Engineer: The target is a MIP18 family-like domain-containing protein from the Patescibacteria group.

Target sequence: MSPKKKSLEDQIRTKLKLVLDPELGVSILDLGLIYEIVTDKEGVCLITMTLTTIGCPLFAQIQKEVEDRVMEIPAINEVKIELTFDPPWTIDKMTEEAKIQLGLD

Starting binder: SVEERFLAMLREMYELAKRPDPEKNREEIERRTNEGFRFLRENRERLPERVYRRFRFLVILFANPEDRDFFIRFFEKLQ

Structure prediction before any mutation:
């Protein structure tokens, strides 16, 4: 029985779901930190992402975990991460589940 | 207690957030944001993890101009 084929972007998002913000304990995907995912035919993945505040000291830690998790995908040969604050992150980027996890409902 | 001390810090953030003309208060907002994060980091083991995460997120909302109205309304519900 063959599993359904996931798009490469879906596979990447599945890996990103496993990357937690170490201070909030919520997935960076559910926080709405991922703005764009682009892949090319050479297996290079560019992830454009943000942080909940400017100057988060844990970005290097998050960056390393993103790189490690996405590199687990056989089709991916390189991960590049671009940090942006334009547009700025807001609470409206979060999934409803993430808001409930933080007691914001 | 640690929780009571942090709630007092949140009240100060709330009063600052309600002031008109947030650009004139930018440096004070940043200073109190950093103080809030530092206090929570230094006292993390004295707070239940869920309380720590919730408090930390409230400081994030205070720090972000687009979320400050949400912070104000949420803090008023706690009163």

Analyst: All structures and outcomes here are computed rather than measured, with each effect drawn from comparing predicted interfaces.

Engineer: The first candidate carries F57D, in the binder's third helix. How does it compare with the start?

Analyst: It ranks far lower, so the start remains the reference. Binder Phe57 sits among the target's Leu24, Trp89, Ile91, Met94, Leu102 and Leu104, and with aspartate there the prediction finds no reliable binding arrangement. Burying a charge in that hydrophobic patch is probably too costly.

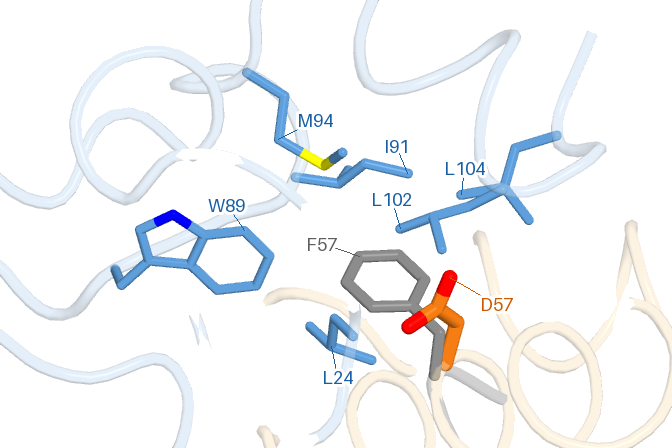
F57D laid onto the reference pose, with the old side chain gray, the new one orange, and target Leu24, Trp89, Ile91, Met94, Leu102 and Leu104 blue. Each close-up shows one of several predicted models, with close polar atoms joined by dashes; some don't hold up in repeat predictions, and the text doesn't count them.

Engineer: What about R56F, one position earlier?

Analyst: That comes out ahead in the prediction and becomes the reference. Phenylalanine gives up the arginine's salt bridge to target Glu23 but still lies against Glu23 and Leu24. Meanwhile, binder Arg41 gains a salt bridge to Glu23, and binder Arg44 a hydrogen bond to the backbone of target Pro22. The ring may supply nonpolar cover while other arginines balance the charge.

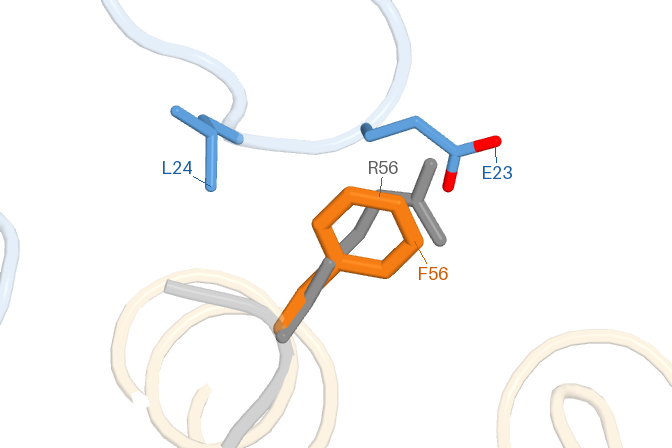
R56F beside target Glu23 and Leu24.

Engineer: How does D67S fare, in the loop after the third helix?

Analyst: It ranks about level and is not kept. Binder Asp67 touches target Thr90 and Ile91 and hydrogen-bonds to the Ile91 backbone, whereas serine makes no lasting contact. Binder Glu66 newly reaches target Pro88, which may offset the loss.

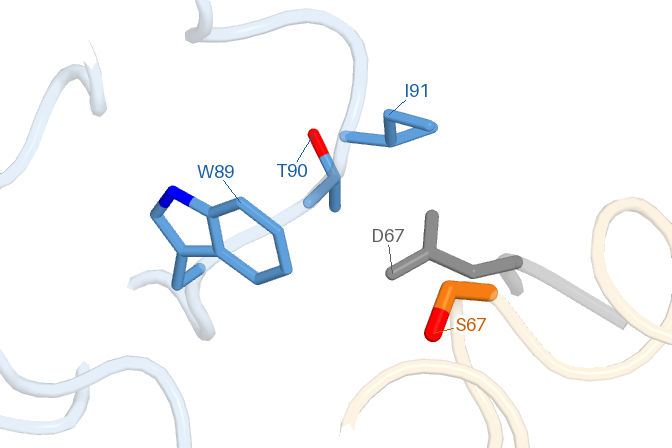
D67S with target Trp89, Thr90 and Ile91.

Engineer: And I60L in the third helix, together with E66L in the loop?

Analyst: The pair comes out behind and is dropped. Binder Leu60 meets target Leu24, Thr52 and Thr53 as isoleucine does, while Leu66 keeps target Thr90 and adds Pro88. Binder Asn64 moves its hydrogen bond from the backbone of target Thr52 to that of Trp89. This suggests a less favorable seating of the loop, but neither mutation can be blamed alone.

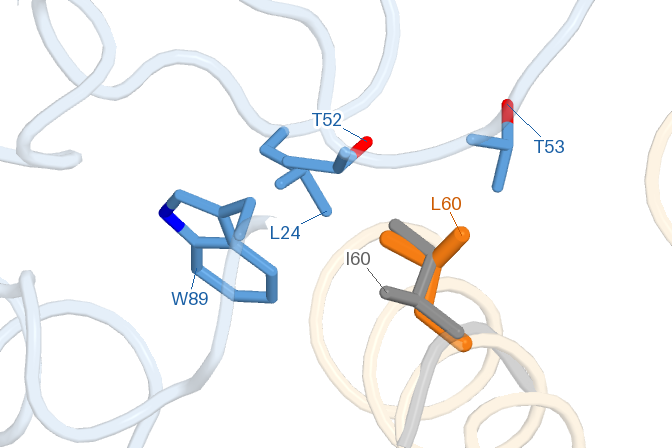
I60L with target Leu24, Thr52, Thr53 and Trp89.

Engineer: What does Y52L do, early in the third helix?

Analyst: It falls far behind the reference. Binder Tyr52 both rests against target Glu23 and hydrogen-bonds to it, and with leucine the binder cannot be placed with confidence. Leucine is shorter and has no hydroxyl, so it is likely a poor partner for that carboxylate.

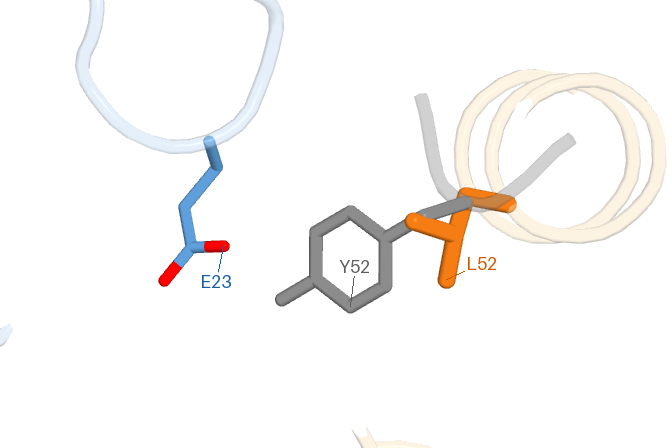
Y52L overlaid on the reference pose near target Glu23.

Engineer: Suppose F57D is combined with I60E on the same helix.

Analyst: That candidate ranks far lower, with no dependable pose. Two acids replace side chains that cover the target's hydrophobic patch and its Thr52 and Thr53. F57D alone already has such an effect on the starting design, so this says little about I60E itself.

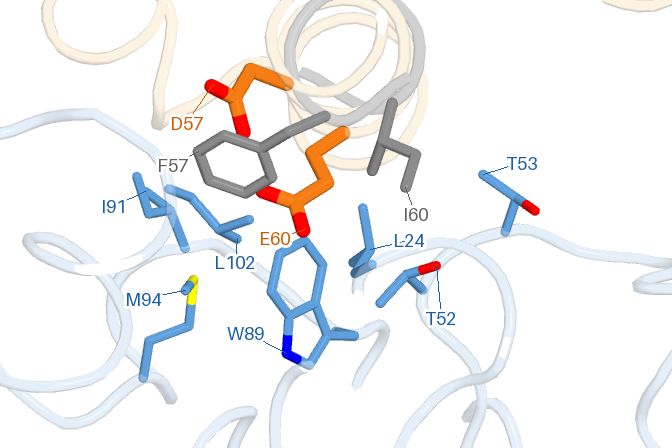
F57D and I60E laid onto the reference pose, with target Leu24, Thr52, Thr53, Trp89, Ile91, Met94 and Leu102.

Engineer: How about F74V, in the fourth helix?

Analyst: The prediction puts it far behind. Binder Phe74 leans on target Leu104, and the valine version has no convincing docked arrangement. A short, branched side chain may fail to reach that leucine, or may support the binder's own helix less well.

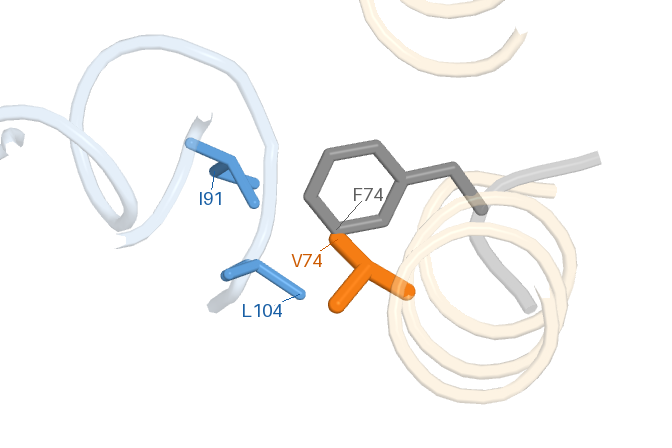
F74V superimposed on the reference pose beside target Ile91 and Leu104.

Engineer: What happens with R53H in the third helix plus F70N in the fourth?

Analyst: Together they rank higher, and both join R56F in the reference. Binder Arg53 touches target Leu24 and Gly25. Histidine keeps both, adds contact with Glu23 and hydrogen-bonds to its backbone. Binder Asn70 only grazes target Ile91, where phenylalanine makes fuller contact. The histidine's fit against the target loop is a plausible source of the gain, though the two mutations are not separated.

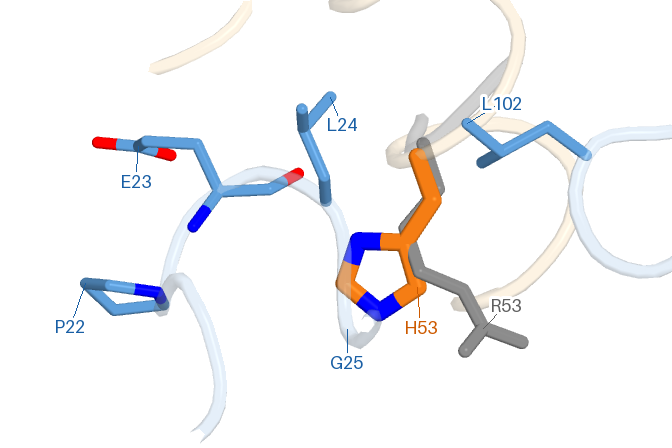
R53H with target Pro22, Glu23, Leu24, Gly25 and Leu102.

Engineer: Back in the third helix, where does F56M land?

Analyst: Roughly even with the reference, so Phe56 stays. Methionine keeps contact with target Glu23 but loses Leu24, while binder Arg41 picks up target Pro57. Another sizeable nonpolar side chain can apparently stand in for the ring.

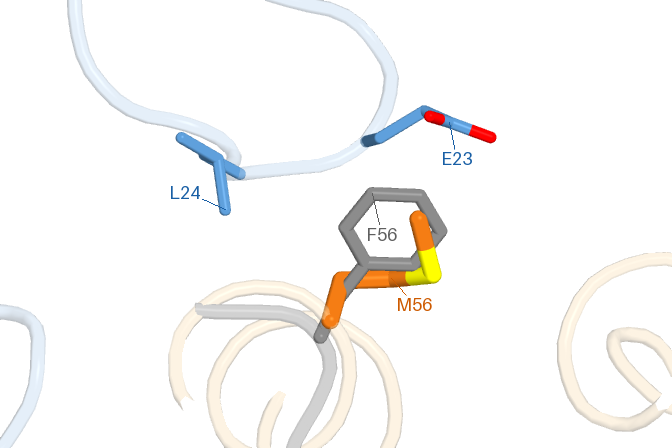
F56M beside target Glu23 and Leu24.

Engineer: And D67Q in the loop?

Analyst: The ranking hardly moves, and aspartate is retained. Glutamine touches target Thr90 but loses both the contact and the hydrogen bond with Ile91. Binder Leu61 also leaves target Ile91, and binder Glu66 leaves Thr90. In possible compensation, binder Arg54 hydrogen-bonds to the backbone of target Gln101 and meets Leu102 and Gly103.

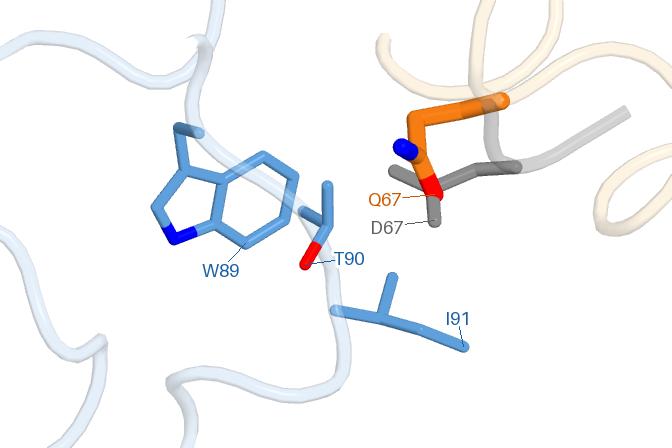
D67Q near target Trp89, Thr90 and Ile91.

Engineer: What about D67E, which lengthens the side chain and keeps its charge?

Analyst: It is essentially a tie, and the reference is unchanged. Glutamate preserves the contacts with target Thr90 and Ile91, including the backbone hydrogen bond. Binder Leu61 and Glu66 lose the same contacts as with glutamine, and binder Arg54 gains target Leu102. The extra length seems to be tolerated.

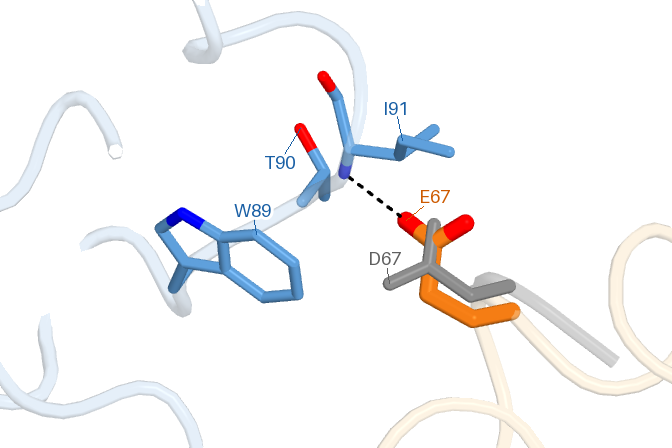
D67E alongside target Trp89, Thr90 and Ile91.

Engineer: How does H53D rank, in the third helix?

Analyst: Far lower. Binder His53 lies along target Glu23, Leu24 and Gly25, and with aspartate no trustworthy pose emerges. A carboxylate cannot donate a hydrogen bond as histidine can, and it probably repels Glu23, a problem neither histidine nor arginine would have.

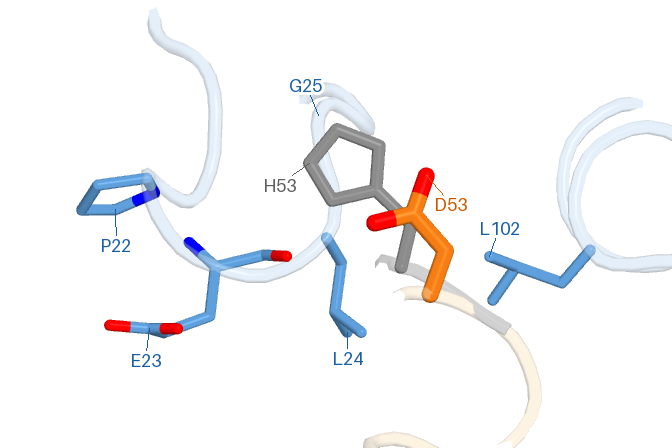
H53D laid onto the reference pose, with target Pro22, Glu23, Leu24, Gly25 and Leu102.

Engineer: A turn along that helix, what does F56N give?

Analyst: This candidate comes out behind and is set aside. Asparagine touches target Glu23 but not Leu24, and binder Arg44 loses its salt bridge to Glu23. Methionine also gives up Leu24 without penalty, so that loss alone is an unlikely explanation. The small polar side chain or the missing salt bridge may matter more.

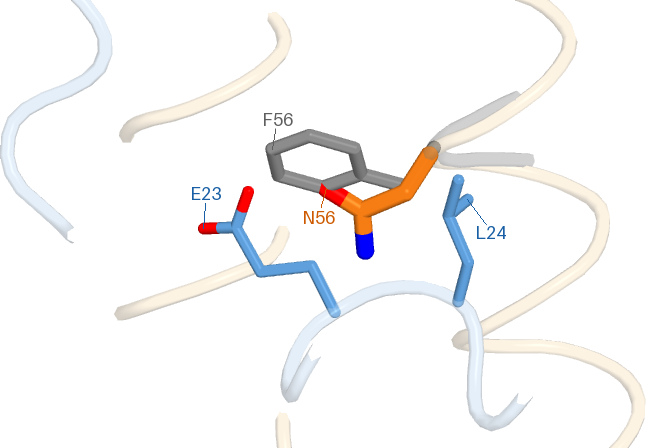
F56N next to target Glu23 and Leu24.

Engineer: And F57A, at the neighboring position?

Analyst: It ranks higher and is carried into the reference. Alanine only brushes target Leu24, Leu102 and Leu104, and gives up the ring's contacts with Trp89, Ile91 and Met94. However, binder Leu61 now reaches target Leu104, and binder Phe74 reaches target Asp105. Removing bulk may let those neighbors settle closer. It also suggests that the trouble with aspartate here is its charge, more than the loss of the ring.

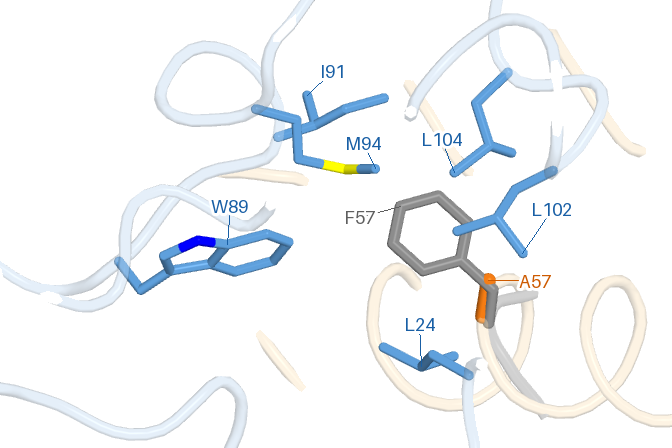
F57A among target Leu24, Trp89, Ile91, Met94, Leu102 and Leu104.

Engineer: What about N25R, in the second helix?

Analyst: It makes no real difference to the ranking and is not adopted. Neither asparagine nor arginine at this binder position keeps up any contact with the target, which fits the result.

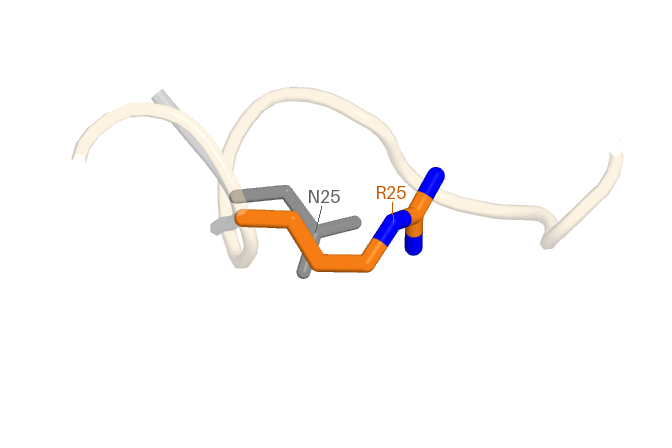
N25R, with no target residue close enough to be drawn.

Engineer: How does the loop mutation D67S do on the current reference?

Analyst: It comes out about even again, so Asp67 remains. Serine loses target Thr90 and the hydrogen bond to Ile91, which it now only skims. Binder Arg54 gains a hydrogen bond to the backbone of target Gln101, and binder Ala57 sits more fully against target Leu102, perhaps making up the difference.

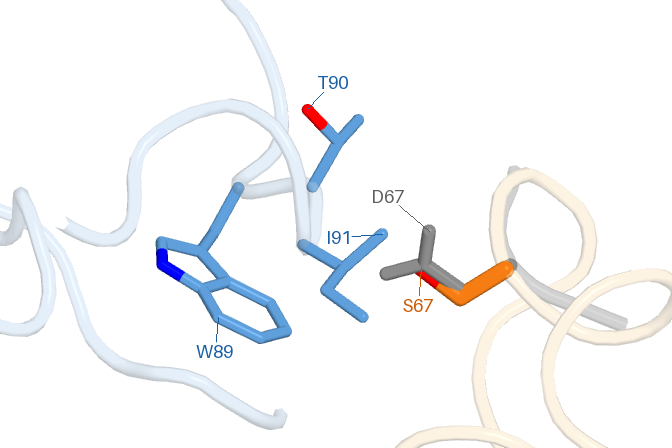
D67S near target Trp89, Thr90 and Ile91.

Engineer: Which design is best overall?

Analyst: The one carrying R53H, R56F, F57A and F70N. It ranks far higher than the start, and its interface is predicted with confidence.

Final binder: SVEERFLAMLREMYELAKRPDPEKNREEIERRTNEGFRFLRENRERLPERVYHRFFALVILFANPEDRDNFIRFFEKLQ

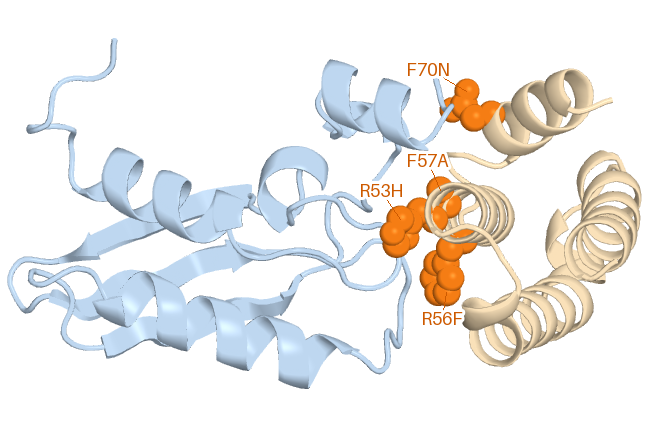
The whole final complex, with the target pale blue, the binder pale orange and the side chains changed by R53H, R56F, F57A and F70N as orange spheres.

Engineer: So what does this target want from a binder?

Analyst: The predictions favor surrounding target Glu23 with positive charges and hydrogen-bond donors, here binder Arg41, Arg44, Tyr52 and His53. Beside them, binder position 56 does best with a sizeable nonpolar side chain, phenylalanine or methionine, while Ile60 covers target Leu24, Thr52 and Thr53. At the target's hydrophobic patch, they favor a small alanine at binder position 57, with the larger Leu61 and Phe74 against target Ile91 and Leu104. Binder position 67 accepts several polar side chains, even ones that lose its hydrogen bond.

They argue against aspartate at binder position 53 or 57, asparagine at 56, leucine at 52, valine at 74, and the pairing of I60L with E66L.